How does a binder grip a surface where oily and charged groups lie side by side? This site on a MarR family transcriptional regulator from Streptomyces mixes aromatic and aliphatic side chains with acids and bases, across helices and neighbouring loops. Covering the nonpolar parts can pay, but a polar group that loses its water needs a new partner.

The target sequence: MTLNADEHALLRLIAQSPEPVAASDFFHTIRPANFERSAAEEDPRRVAWQEKQFGLYKAMIDLHDAGLIRIVHPANGERPDLMEATEAGHAALN

The starting binder, a nanobody (VHH): EVQLLESGGGEVQPGGSLRLSCAASGFGIRYFAMSWYRQAPGKQREWVSTIGVFGFTKYAESVKGRFTISRDNAKNTLYLQMSSLRAEDTAVYYCATDDRYLGGSLYKIDKLYWGQGTLVTVKP

A model of the two together, with the target as the first chain:
Amino acid sequence: MTLNADEHALLRLIAQSPEPVAASDFFHTIRPANFERSAAEEDPRRVAWQEKQFGLYKAMIDLHDAGLIRIVHPANGERPDLMEATEAGHAALN
Amino acid sequence: EVQLLESGGGEVQPGGSLRLSCAASGFGIRYFAMSWYRQAPGKQREWVSTIGVFGFTKYAESVKGRFTISRDNAKNTLYLQMSSLRAEDTAVYYCATDDRYLGGSLYKIDKLYWGQGTLVTVKP
């Protein structure tokens, strides 16, 4: 399986984590905001950034469906799923 | 074009059952947490249930044990199985995407997709 850049970055950060982690905790690290918090909702930079955040969310789901990450602690309505890399996930990084 | 279309509402006797469906088009529900809401006449819209992308479910206390949310991602459809229906369940039921479980999102509500609703009437 060939990982796109977002999938690869996300898998690496999850695999490096010593404890199960919410994948969404890394989204800002991978794709930081480049606009002021006061920017209008329709600001092109804000809109483009939001699209990239949704792309990272899709990357998380695609990594899970490919068996490269797994859920260790399922979501409970107050926190998201906490995840770890599988053996296949670690191998995909090499 | 994004669309959510609810169906399956109708009149039912107390203690009866109904199954609501919400067919999505223009996007894949695989990538969204999905929710049901309801609004009774003269009342504010209230949350009923949520199902996450990896299968967690949560229910409002008033419907626990009577309603079951499910999804069929291959059919792009969300369901609500309702049983042991009561007069207080009479409402228009809406399905929606629920982005509170998408993580990292700075934008909410304005991007939420809603259906037009389907009426459930539980007869006295």

Numbering is sequential along each chain and follows no antibody scheme. All structures and outcomes here are computed rather than measured, and real binding may differ. Each variant is compared with the reference, the best design up to that point.

## Variant 1: position 54

Is leucine in place of the binder's Phe54 predicted to strengthen binding? No, predicted binding gets far weaker. In the reference, this CDR2 ring rests against the target's Met60, Ile61, His64, Ile71, Asp81 and Met83. With leucine, the complex cannot be modelled reliably, so its contacts are unknown. A smaller, branched side chain probably cannot fill this largely nonpolar patch as the ring does. Phenylalanine stays.

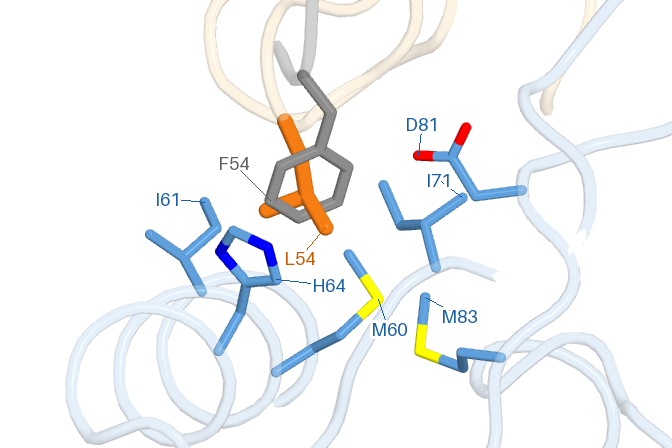
Leucine (orange) in place of the binder's Phe54 (gray), with the target's Met60, Ile61, His64, Ile71, Asp81 and Met83 in blue. The close-ups each come from a single predicted structure, whose polar contacts are dashed; the text counts only contacts that most of the models share.

## Variant 2: position 32

Is tyrosine in place of the binder's Phe32 an upgrade? Yes, it is a predicted upgrade. Phenylalanine at this CDR1 position has no consistent contact with the target, whereas tyrosine lies against the target's own Phe54. The added hydroxyl may favor a ring position that brings the two aromatics together. This variant becomes the reference.

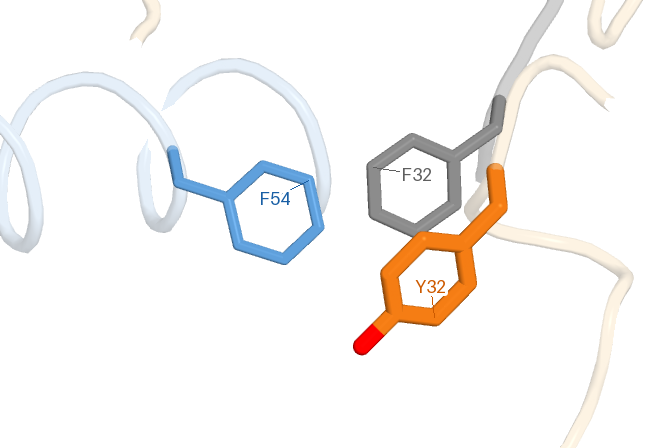
Tyrosine in place of the binder's Phe32, with the target's Phe54.

## Variant 3: position 110

Is isoleucine in place of the binder's Asp110 harmful or helpful to the complex? Helpful, according to the prediction. The CDR3 aspartate holds a negative charge near the target's Glu51, while isoleucine settles against the target's Phe54. Relief of repulsion and new nonpolar contact could both contribute, and this mutation cannot separate them. Ile110 is carried forward.

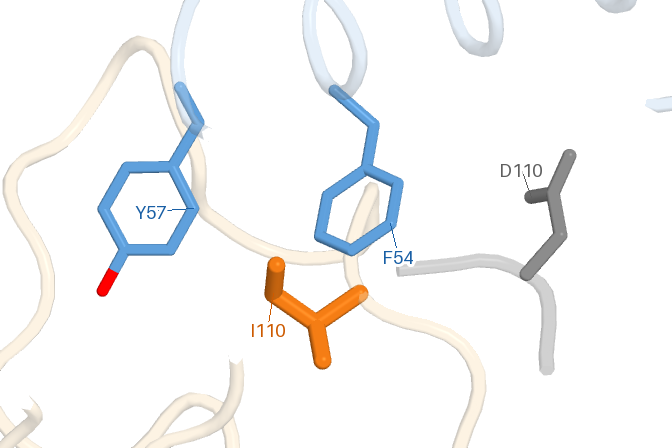
Isoleucine in place of the binder's Asp110, with the old binder overlaid on the new pose and the target's Phe54 and Tyr57 shown.

## Variant 4: position 103

Does the variant with alanine in place of the binder's Gly103 retain less predicted affinity than the reference? No, it is expected to retain about the same. This CDR3 glycine has no lasting target contact, and the added methyl group only grazes the target's Ser24, probably burying too little to matter. Glycine stays.

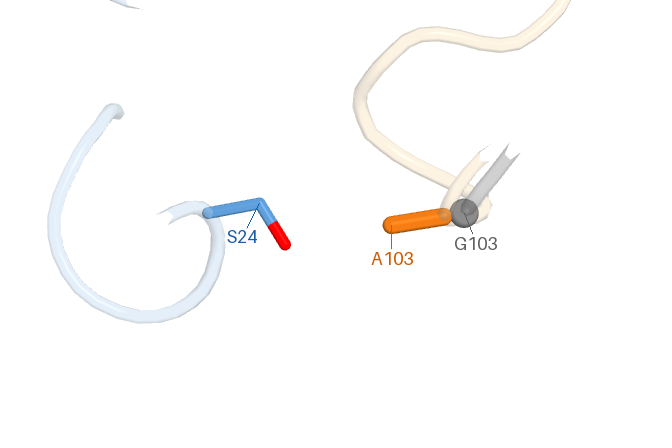
Alanine in place of the binder's Gly103, with the target's Ser24.

## Variant 5: position 29

Should leucine in place of the binder's Ile29 go into affinity maturation? It is optional, since modelled binding seems unaffected. Neither side chain at this CDR1 position engages the target consistently, and the two are alike in size and oiliness. The reference keeps isoleucine.

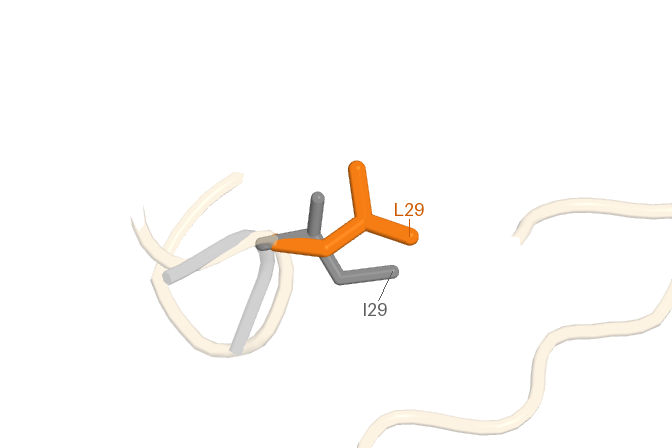
Leucine in place of the binder's Ile29, with no target residue near enough to show.

## Variant 6: position 106

Is glutamate in place of the binder's Leu106 expected to strengthen binding? No, computed binding stays about the same. The CDR3 leucine lies against the target's Phe27 and Tyr57, whereas glutamate merely brushes its His28. Meanwhile the binder's Tyr107 gains contact with the target's Tyr57, which may offset the lost packing. Leucine stays.

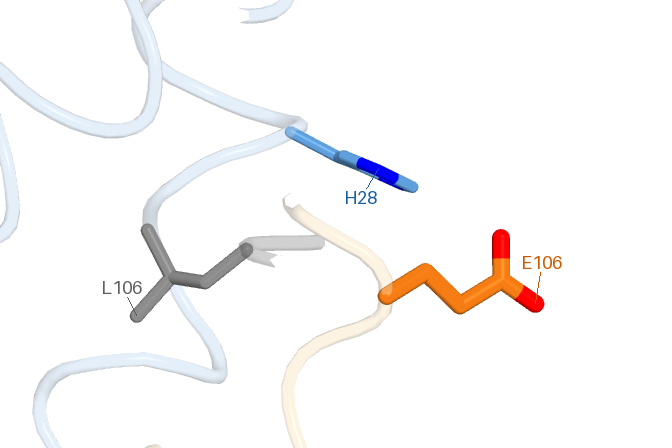
Glutamate in place of the binder's Leu106, with the old binder overlaid on the new pose and the target's His28 shown.

## Variant 7: position 28

Is threonine in place of the binder's Gly28 an upgrade? Yes, it is modelled as one. Neither residue at this CDR1 position holds a steady contact with the target, so contacts do not explain the gain. Threonine allows fewer backbone shapes than glycine and might steady the loop. Thr28 joins Tyr32 and Ile110 in the reference.

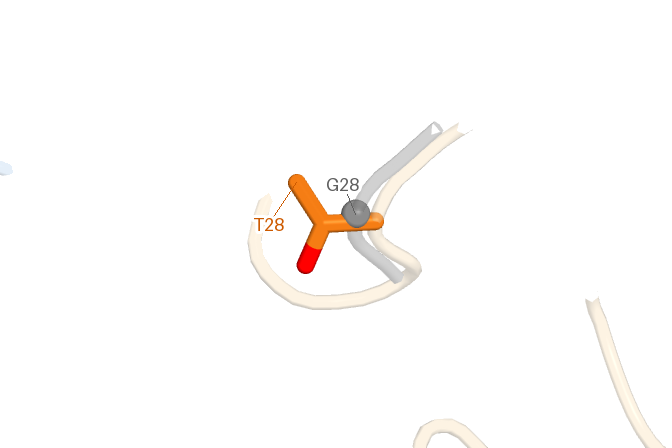
Threonine in place of the binder's Gly28, with no target residue near enough to show.

## Variant 8: position 53

Is tryptophan in place of the binder's Val53 harmful or helpful to the complex? It is predicted to be very harmful. The CDR2 valine sits against the target's Tyr57 and Ile61. Tryptophan keeps those partners, reaches Met60, His64 and Ile71, and hydrogen bonds to Asp81.

However, the binder's neighbouring Phe54 loses its contacts with the target's Met60, Ile61 and Asp81. The bulky indole seems to compete for the patch that ring occupies, costing more than it adds. Valine stays.

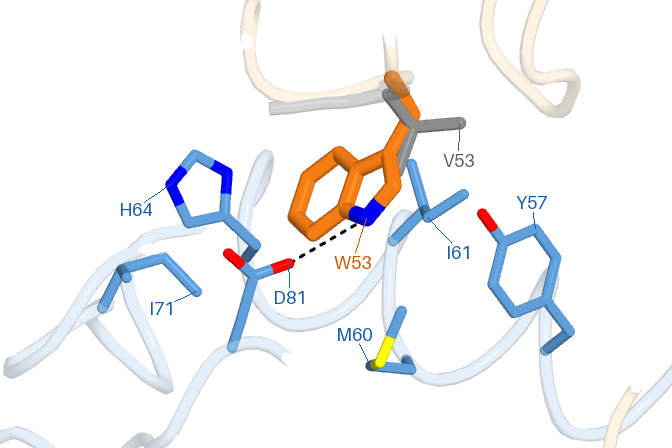
Tryptophan in place of the binder's Val53, with the target's Tyr57, Met60, Ile61, His64, Ile71 and Asp81.

## Variant 9: position 29

With Thr28 now next door, does leucine in place of the binder's Ile29 leave less predicted affinity than the reference has? No, computed affinity is much the same. Again neither isomer makes a persistent target contact, so the position of the branch appears to matter little. Isoleucine remains.

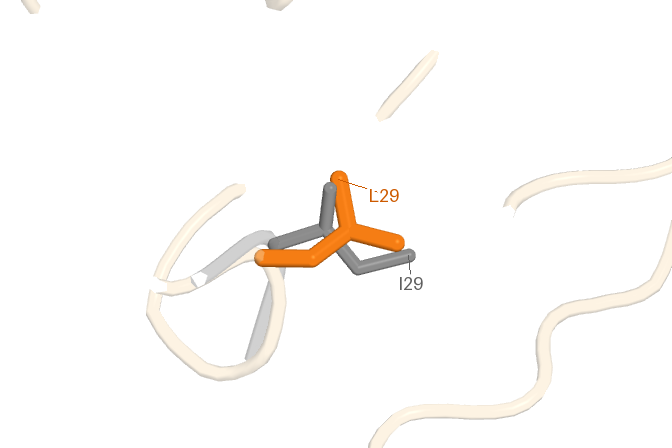
Leucine in place of the binder's Ile29, with no target residue close enough to draw.

## Variant 10: position 31

Should tryptophan in place of the binder's Tyr31 go into affinity maturation? No, it is expected to undermine binding severely. The CDR1 tyrosine lies along the target's Lys58, Ile61 and Asp62 and hydrogen bonds to Asp62. Tryptophan keeps that packing and adds the target's Phe54, but loses the hydrogen bond.

Other contacts shift too. The binder's Arg30 leaves the target's Ile61 and gains a salt bridge to Asp62. The binder's Phe56 loses the target's Asn76 and Gly77, while the binder's Tyr101 picks up Asn76. The missing bond and the rearrangement around a larger ring are both plausible causes. Tyrosine stays.

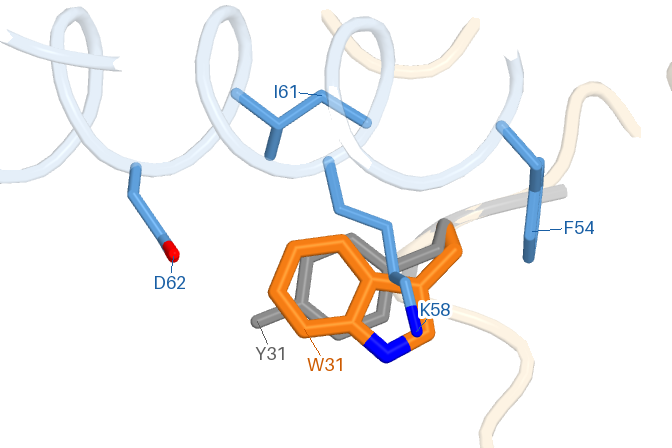
Tryptophan in place of the binder's Tyr31, with the target's Phe54, Lys58, Ile61 and Asp62.

## Variant 11: position 103

Does alanine in place of the binder's Gly103 strengthen modelled binding now that the reference carries Thr28? No, predicted binding is about unchanged. As before, glycine has no regular partner and alanine only skims the target's Ser24. The mutation is not carried forward.

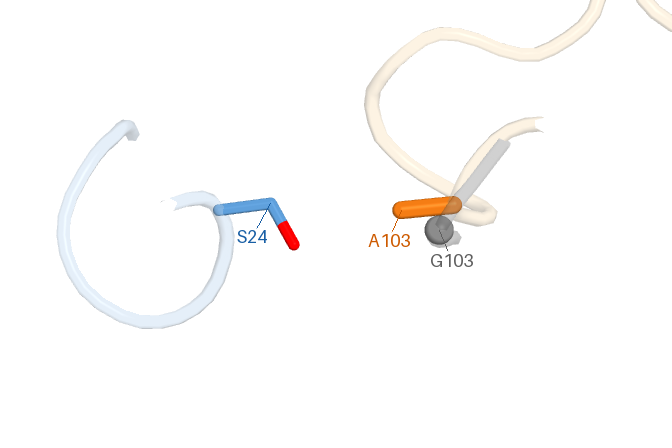
Alanine in place of the binder's Gly103, beside the target's Ser24.

## Variant 12: position 105

Is histidine in place of the binder's Ser105 an upgrade? No, the prediction makes it more of a sidegrade. Both residues at this CDR3 position hydrogen bond to the backbone of the target's Ser24. Histidine also leans on the target's Ser24 and His28, but the binder's Phe54 loses contact with the target's Asp81. These changes may cancel, or each may be minor. Serine stays.

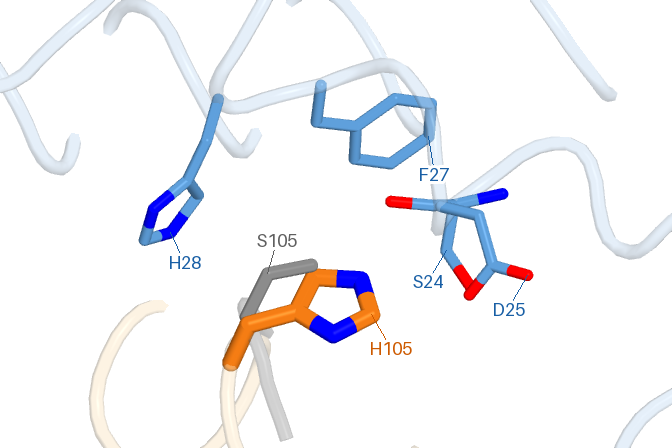
Histidine in place of the binder's Ser105, with the target's Ser24, Asp25, Phe27 and His28.

## Variant 13: position 110

Is methionine in place of the binder's Ile110 harmful or helpful to the complex? Neither, as it is computed to be roughly neutral. Isoleucine in the current reference rests on the target's Phe54 and Tyr57, which methionine touches only lightly. That looser contact does about as well suggests the earlier gain here owes much to removing aspartate's charge. Isoleucine stays.

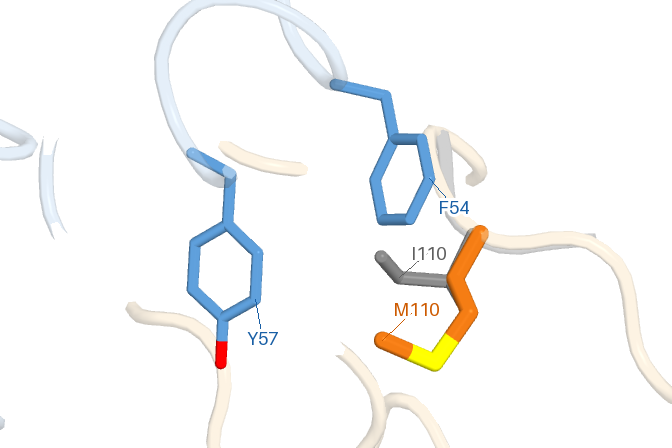
Methionine in place of the binder's Ile110, with the target's Phe54 and Tyr57.

## Variant 14: position 56

Does the variant with methionine in place of the binder's Phe56 retain less computed affinity than the reference? No, it is predicted to retain about as much. The CDR2 ring covers Ala75, Asn76 and Gly77 in a target loop, and methionine keeps only Ala75. Contacts also lapse between the binder's Phe54 and the target's Asp81, and between the binder's Ile110 and the target's Tyr57. Partial nonpolar cover of the loop appears sufficient. The reference keeps phenylalanine.

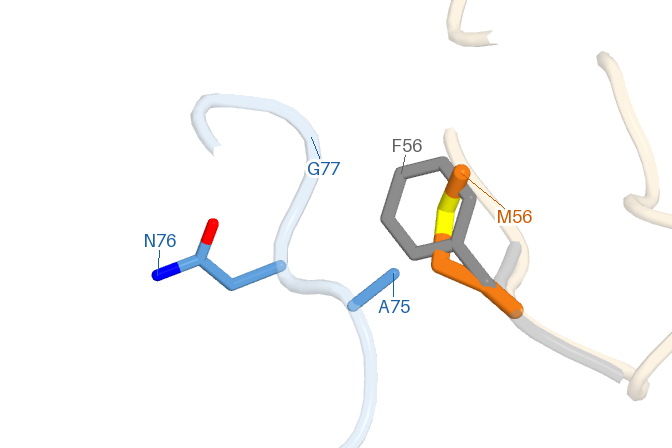
Methionine in place of the binder's Phe56, with the target's Ala75, Asn76 and Gly77.

## Variant 15: position 31

Should lysine in place of the binder's Tyr31 go into affinity maturation? No, modelled binding falls sharply. Lysine still meets the target's Ile61 and replaces the hydrogen bond to Asp62 with a salt bridge, but gives up tyrosine's packing against Lys58 and Asp62. The binder's Ile110 also loses the target's Tyr57. Taken with the tryptophan variant, this suggests the site favors ring packing and a well-placed hydrogen bond together. Tyrosine stays.

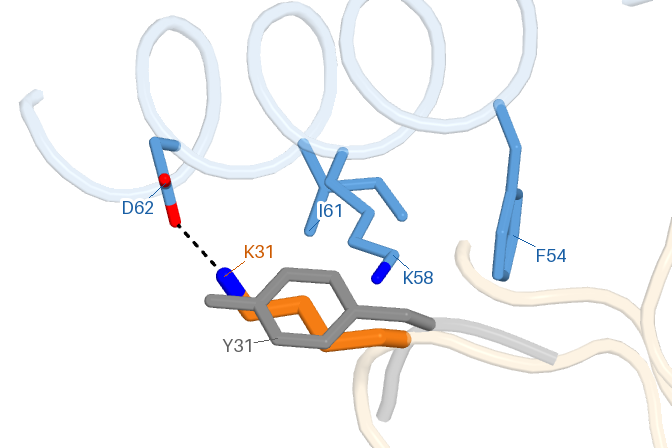
Lysine in place of the binder's Tyr31, with the target's Phe54, Lys58, Ile61 and Asp62.

## Variant 16: position 56

Is aspartate in place of the binder's Phe56 predicted to strengthen binding? No, predicted binding gets weaker. The ring's contacts with the target's Ala75, Asn76 and Gly77 vanish, and aspartate finds no stable partner. The binder's Phe54 and Tyr101 also lose the target's Asp81 and Gly77, respectively. Since methionine is tolerated, the likely trouble is a short, charged side chain that leaves the loop uncovered. Phenylalanine stays.

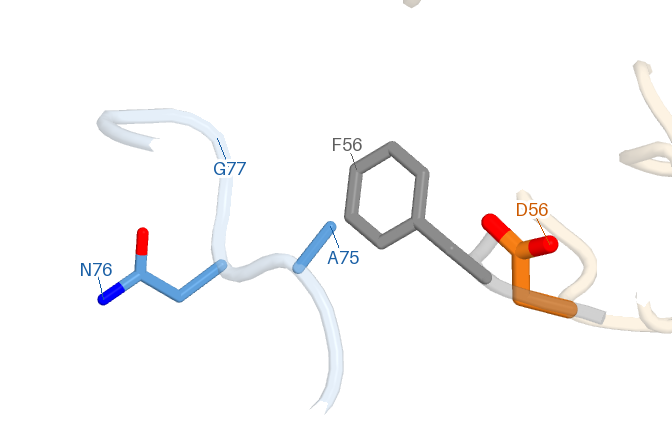
Aspartate in place of the binder's Phe56, with the target's Ala75, Asn76 and Gly77.

## What the target favors

The best design is variant 7, which carries Thr28, Tyr32 and Ile110 and is predicted to bind far better than the starting nanobody.

Its sequence: EVQLLESGGGEVQPGGSLRLSCAASGFTIRYYAMSWYRQAPGKQREWVSTIGVFGFTKYAESVKGRFTISRDNAKNTLYLQMSSLRAEDTAVYYCATDDRYLGGSLYKIIKLYWGQGTLVTVKP

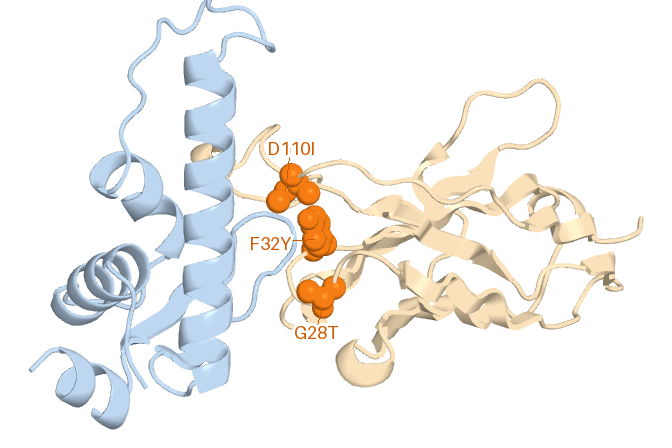
The whole final complex, with the target pale blue, the binder pale orange and the side chains that differ from the start as orange spheres.

The confidently modelled interface centres on the target's helical stretch around Ile61. There the predictions favor phenylalanine at binder position 54, a compact valine beside it at 53, and tyrosine at 31 to pack and hydrogen bond with the target's Asp62. The binder's Arg30 adds a salt bridge to the target's Asp65, though no variant tests its worth.

Against the target's Phe54, the predictions favor tyrosine at binder position 32 and an uncharged, nonpolar side chain at 110. The target's loop around Ala75 suits phenylalanine or methionine at binder position 56. Threonine is preferred to glycine at 28 despite having no steady target contact, while 29, 103, 105 and 106 tolerate the mutations tried.

The predictions argue against aspartate at binder positions 56 and 110, tryptophan at 31 and 53, lysine at 31 and leucine at 54. They favor side chains that fit their own patch without displacing a neighbour, even when a larger one would touch more of the target.